Mutating a minibinder against a cyanobacterial PilT domain protein

The target is a PilT domain protein from Cyanophyceae, possibly a single domain of it.

Target sequence: MLLIDTSIWIEVLRDKSKVKAKRLQTIIGDRNYYLPIFTKMELLQGCKNESEWGKINSYLAVQNYLEPDYNSIWENSARLYFELRRKGLTIRSNIDCGIAIVAMENNVILYHCDRDFEAIAKHTILRQKKLNLSQDVSS

Starting binder sequence: KITFESLEEAYAFLKSIFVDDDPDEDDLEFVKVLLKIILKNNKKVLANVKFDEKAFEEFLKKQ

Backbone model:
């Protein structure tokens, strides 16, 4: 099971040449994948107009999601961000801590193209794989 | 929750999202790749239709 971060979906959905989508297809292979529930918010908030909102919202409706423990996610995300900052790490997206927690709580590998997750993994039990969808690479 | 009664309906849905009035070959290939990714991962979106990879690949060739 894979968890595919927002950063990968942005790369794929922007790229109409099919190169990045095809590479993602090859990397996934026959494995099942999920989106973090926070990816709904991140993709929707990036929309520039109502037409794009409707299209992205429709795309998100056919996907499968992993969710955090809603009783604790906000405090745990704040705690993770606080601890990383005390170690000298400033995470550029407020949601990255939440996504990392979703991956850890669900025991899945987070696939991404955002170096902040590599930094998080150095200080947590996060399993992660950084992808480069701009190159001819195998999974 | 969205479900489709056929491969044709699922393909048309994704085309409506990602393809404008004058699609080129790359646009259609993008939609086909995304459809394959989604359907292999979420077979429940096909109501009352068993996913058959061979039949699906043949469907895609016709599109």
């Amino acid at each position: 099971m894979l968890l595919i971060d927002t950063s990968i979906w942005i790369e794929v959905l922007r790229d109409k040449s099919k190169v990045k989508a095809k590479r993602l297809q090859t990397i996934i292979g026959d494995r099942n994948y999920y989106l973090p529930i926070f990816t709904k918010m991140e993709l929707l908030q990036g929309c520039k107009n109502e037409s794009e909102w409707g299209k992205i919202n429709s795309y998100l409706a056919v996907q499968n999601y992993l969710e955090p423990d809603y009783n604790s996610i906000w405090e745990n995300s704040a705690r993770l961000y606080f601890e990383l900052r005390r170690k000298g790490l400033t995470i550029r997206s407020n949601i990255d801590c939440g996504i990392a927690i979703v991956a850890m709580e669900n025991n899945v590998i987070l696939y991404h193209c955002d170096r902040d997750f590599e930094a998080i993994a150095k200080h947590t039990i996060l399993r992660q794989k950084k992808l480069n969808l701009s190159q001819d690479v195998s999974s | 929750k969205i479900t489709f009664e056929s491969l044709e309906e699922a393909y048309a849905f994704l085309k409506s999202i990602f393809v404008d009035d004058d699609p080129d070959e790359d646009d259609l290939e993008f939609v086909k790749v995304l459809l394959k990714i989604i359907l292999k991962n979420n077979k429940k979106v096909l109501a009352n239709v068993k996913f058959d990879e061979k039949a699906f690949e043949e469907f895609l060739k016709k599109q």

Every structure here, and every gain, loss or tie in binding, is a computational estimate rather than a measurement.

Each step mutates the template, meaning the best design so far, and the first applies I17L/E29N/N42Y to the starting binder. I17, in helix 1, rests on the target's K55, S58 and Y59, while E29, in helix 2, has no lasting contact. Loop residue N42 hydrogen-bonds to the target's N64 and V62 backbone. The variant is predicted to be a far worse binder. It cannot be placed reliably on the target, and the blame cannot be assigned to any one mutation.

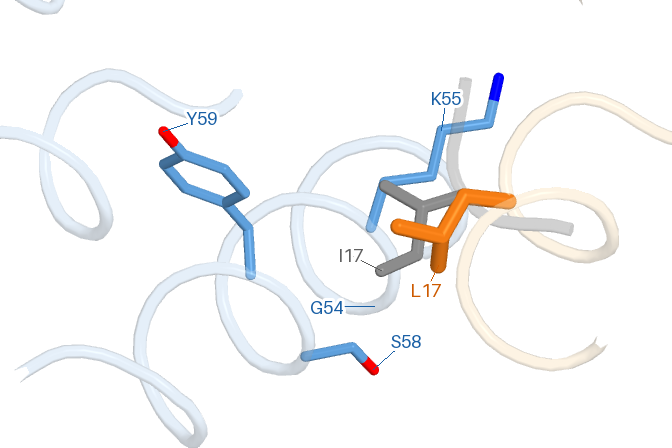
I17L beside target K55, S58 and Y59, with the old side chain in gray, the new one in orange and target residues in blue. Dashes in these pictures mark polar contacts in a single prediction; the text counts only contacts that most of the models share.

F13K replaces a helix 1 phenylalanine that lies against the target's S58 and V62. Predicted affinity drops steeply, and no dependable binding mode emerges. A flexible, charged lysine is probably a poor cover for the nonpolar side chain of V62.

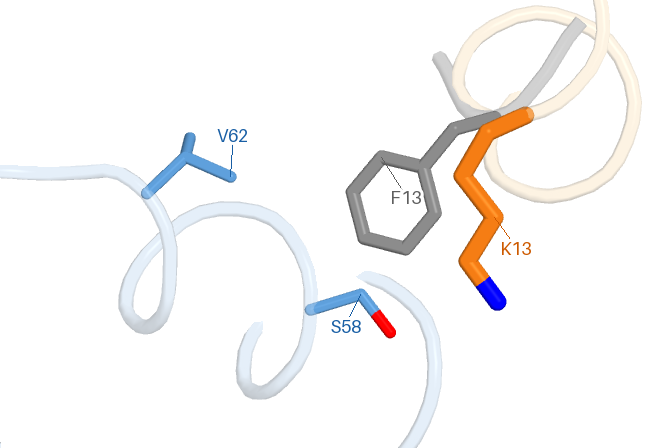
F13K with target S58 and V62.

F13I puts a branched aliphatic side chain at the same site over target S58 and V62. It is expected to weaken the complex greatly, and the binder's placement is again uncertain. Hydrophobicity alone seems insufficient, perhaps because isoleucine lacks the reach and flat face of the ring.

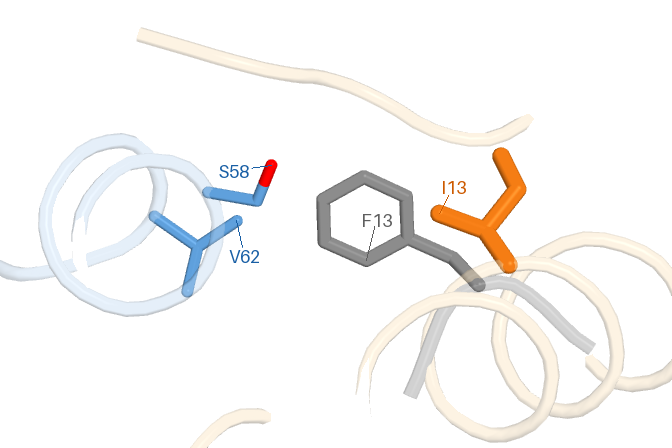
F13I with target S58 and V62.

F13Y adds a hydroxyl to the ring that touches target S58 and V62. Judged against the template, the predicted effect on binding is an improvement. Y13 preserves the packing and hydrogen-bonds to the S58 backbone, while the binder's K1 picks up contacts with target V62 and N64. The likely benefit is a polar anchor added without sacrificing the ring's fit. F13Y enters the template.

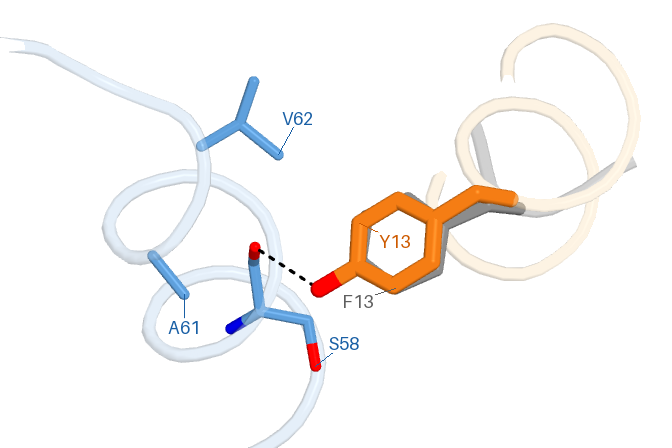
F13Y with target S58, A61 and V62.

F4N changes a residue in the binder's N-terminal loop that leans on target V62. The model suggests a much poorer binder. N4 makes no stable contact, and the binder shifts so that its I2, L7 and A10 meet V62 instead. A small polar amide apparently cannot stand in for the phenyl ring.

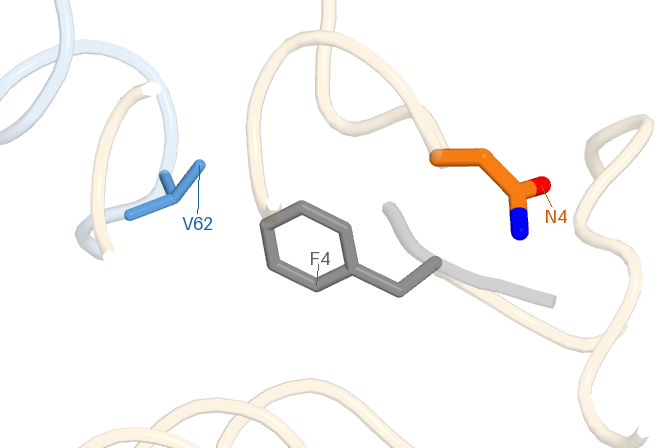
F4N with target V62.

I38A shortens a helix 2 residue that starts out packed against the target's Y59 and V62. Computed affinity falls sharply, and the complex has no well-defined arrangement. A lone methyl group probably leaves a gap beside V62.

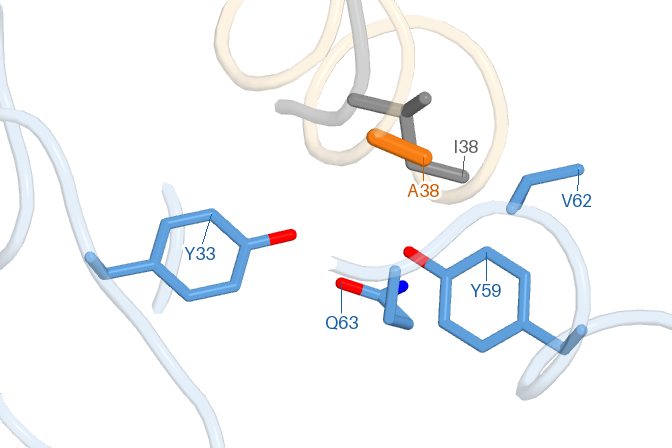
I38A with target Y33, Y59, V62 and Q63.

F4Y adds a hydroxyl to the N-terminal ring that sits on target V62. The complex is expected to be far weaker, and the prediction yields no trustworthy placement. The substitution that helps at position 13 thus does not transfer. Position 4 may offer the hydroxyl neither room nor a partner.

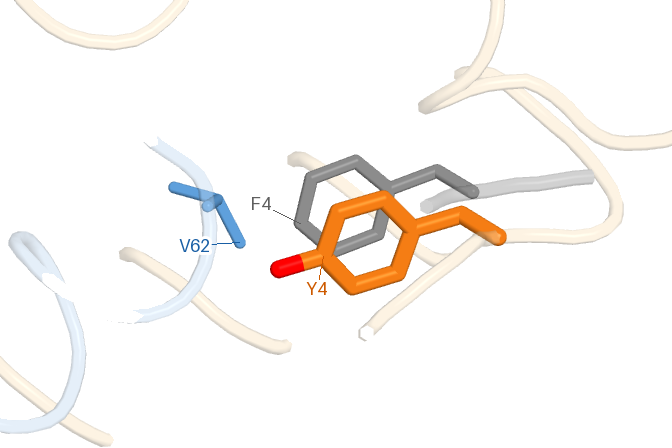
F4Y with target V62.

L14F enlarges a helix 1 leucine that only grazes target Y59. Relative to the template, modelled binding is reduced. F14 does reach target Y59 and V62, but the binder's K1 loses its hold on V62 and N64. The larger ring may disturb the surrounding fit, so a new contact is not necessarily a gain.

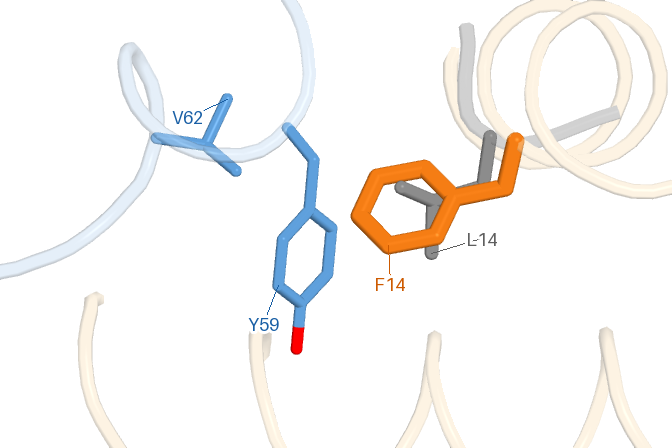
L14F with target Y59 and V62.

D26W replaces a helix 2 aspartate that forms a salt bridge with target K18. The result is predicted to be a much worse binder, with no settled position on the target. The charge pair is necessarily gone, but the bulk of tryptophan beside the target loop carrying K18 may be the greater problem.

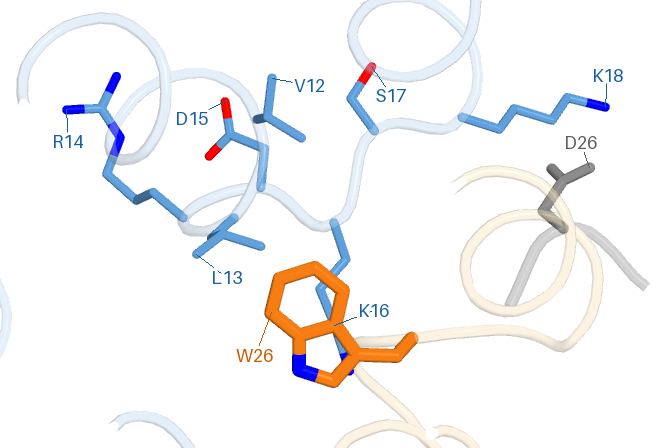
D26W laid onto the template's pose, near target residues V12 through K18.

The next step combines F4Y/N42H/V45I. The binder's F4 and loop residue V45 both touch target V62, and N42 hydrogen-bonds to target Y33, Q63, N64 and the V62 backbone. Predicted affinity goes far down, and no reliable complex is found. F4Y does comparable damage alone, so little can be concluded about the other two mutations.

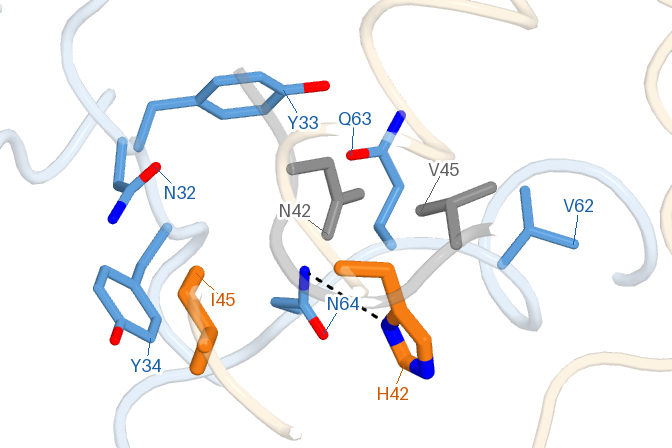
N42H and V45I with target Y33, V62, Q63 and N64.

L14Y returns to the leucine that brushes target Y59. It is expected to loosen the complex considerably. Y14 packs on target V62, the binder's K1 again loses its contacts, and its E53 comes close to the like-charged target D30. Together with L14F, this suggests that an aromatic ring is too bulky here, and that a hydroxyl adds to the difficulty.

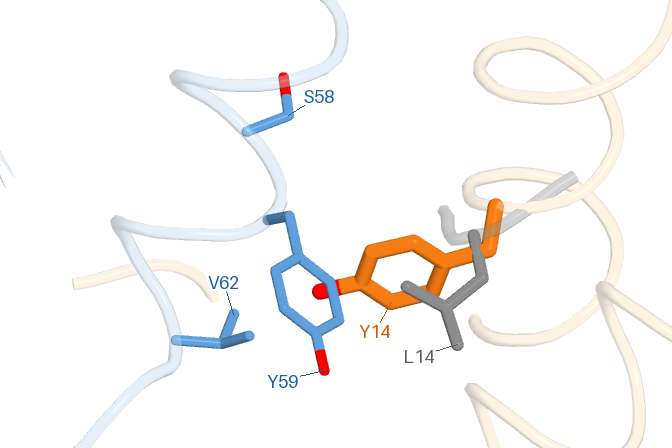
L14Y with target S58, Y59 and V62.

V45L lengthens the binder's loop valine that contacts target V62. Against the template, computed binding improves. L45 still packs on V62, now joined by the binder's I2, and binder N41 regains a hydrogen bond to the backbone of target Y33. Leucine's extra reach plausibly gives a snugger fit. The K1 contacts vanish here too, so their loss alone is unlikely to explain the results at position 14. The template now carries F13Y/V45L.

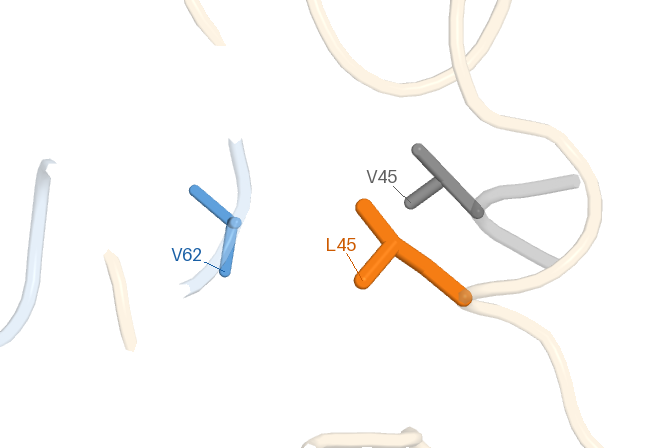
V45L with target V62.

I2M/Y13W/N41W alters three contacting residues. I2, in the N-terminal loop, touches target A61 and V62, and Y13 covers target S58 and V62. N41, in helix 2, hydrogen-bonds to target N64 and the Y33 backbone. The modelled variant is a far poorer binder. M2 retains only V62, W13 bonds to S58 and packs on Y59 and V62, and W41 lies on target N32 and Y33 without the former hydrogen bonds. The binder's F4 also leaves V62. The large rings may displace well-fitted neighbors, though the individual effects cannot be separated.

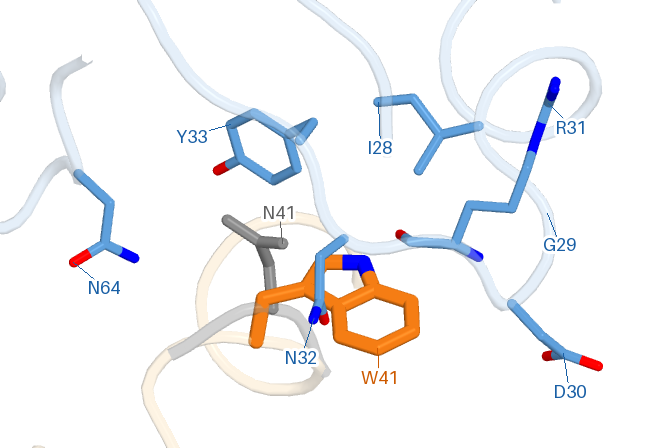
N41W with target D30, N32, Y33 and N64.

F4I/I17L/V33L swaps hydrophobic residues for other hydrophobic ones. F4 touches target V62, I17 touches target K55, S58 and Y59, and the binder's V33, in helix 2, touches target A21, K22 and Q25. Estimated affinity declines steeply, and the binding mode becomes uncertain. Shape seems to matter as well as hydrophobicity. I17L has now appeared in two poorly faring combinations, but neither isolates it.

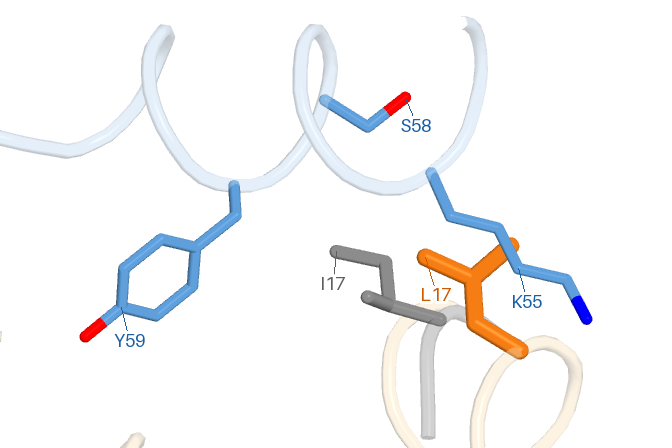
I17L laid onto the template's pose, with target K55, S58 and Y59.

D26A/K36Y/I38T falls entirely within helix 2. In the template, D26 pairs with target K18, K36 just reaches target Q25, and I38 rests on target V62. The set is expected to strengthen the complex. Y36 packs on Q25, and T38 keeps the V62 contact while hydrogen-bonding to target Q63. A26 makes little contact, but the binder's D27 takes over the salt bridge to K18, while its E29 loses one to target K22.

No single mutation can be credited. Still, threonine keeps a branched shape that alanine lacks at position 38, and the tolerance of A26 supports bulk as the trouble with D26W. All three join the template.

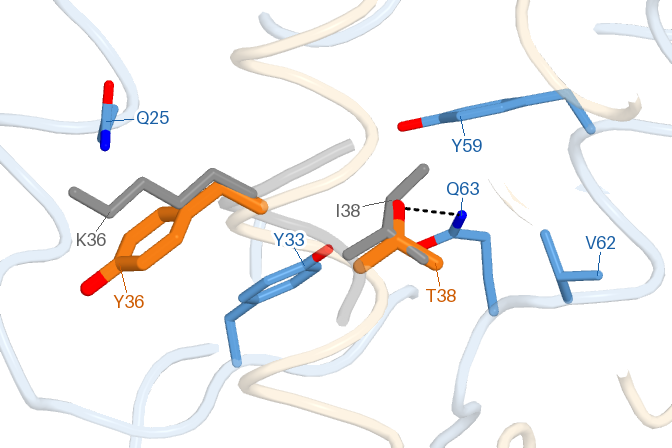
I38T and K36Y with target Q25, Y59, V62 and Q63.

N42E puts a charge on the loop residue that hydrogen-bonds to target N64 and the V62 backbone. Compared with the template, predicted binding is weaker. E42 keeps the N64 interaction but loses the bond to V62, and the backbone of binder N41 lets go of N64. A likely reason is that glutamate, unlike asparagine, cannot donate a side-chain hydrogen bond to a backbone carbonyl.

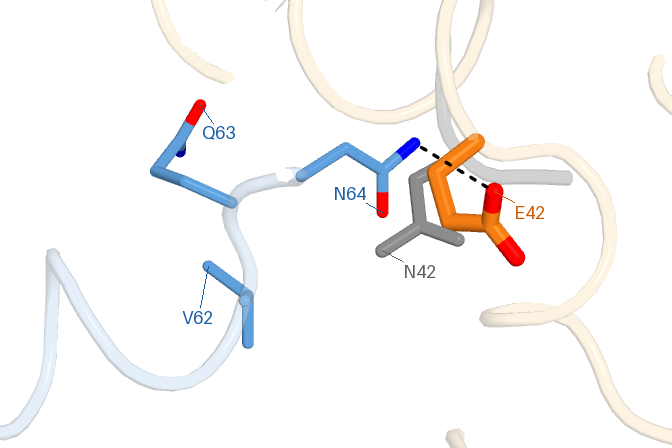
N42E with target V62, Q63 and N64.

V33A trims the binder's valine that lies against target A21, K22 and Q25. The prediction points to a roughly neutral change. A33 still touches A21 and K22 but not Q25, while the binder's L34 and I37 gain contacts with target A21 and I28, respectively. These neighbors may make up for the lost packing. The template keeps V33.

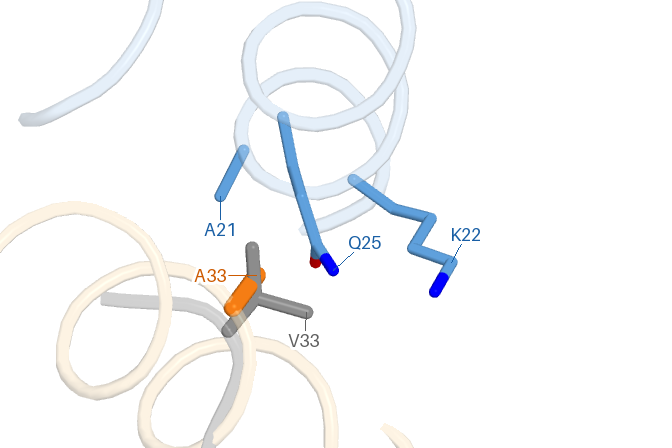
V33A with target A21, K22 and Q25.

The best design overall carries F13Y/D26A/K36Y/I38T/V45L. It is predicted to bind far better than the starting binder, and its interface is modelled with confidence.

Final binder sequence: KITFESLEEAYAYLKSIFVDDDPDEADLEFVKVLLYITLKNNKKLLANVKFDEKAFEEFLKKQ

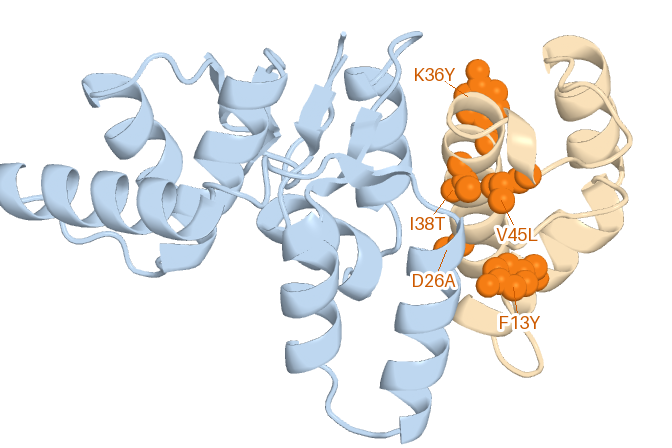
The final complex, with the target in pale blue, the binder in pale orange and the side chains that differ from the start as orange spheres.

For this target, the predictions favor a closely fitted, largely nonpolar cluster around its V62, supplied by binder I2, F4, Y13, T38 and L45. Position 4 does best as phenylalanine, position 13 as tyrosine bonded to the target's S58 backbone, and position 45 as leucine. Position 38 appears to need a branched side chain, which can be polar if it reaches target Q63. The asparagines at binder positions 41 and 42 provide hydrogen bonds to target Y33, V62 and N64.

The favored design also keeps binder I17 and F18 on target Y59, F30 on target L13 and A21, and Y36 and I37 on target Q25. Binder D20, D27 and K40 pair with target K55, K18 and D30, respectively, although most of these outer contacts are not tested individually. Position 33 accepts either valine or alanine. The predictions argue against asparagine or tyrosine at 4, lysine or isoleucine at 13, aromatic rings at 14, tryptophan at 26, alanine at 38 and glutamate at 42.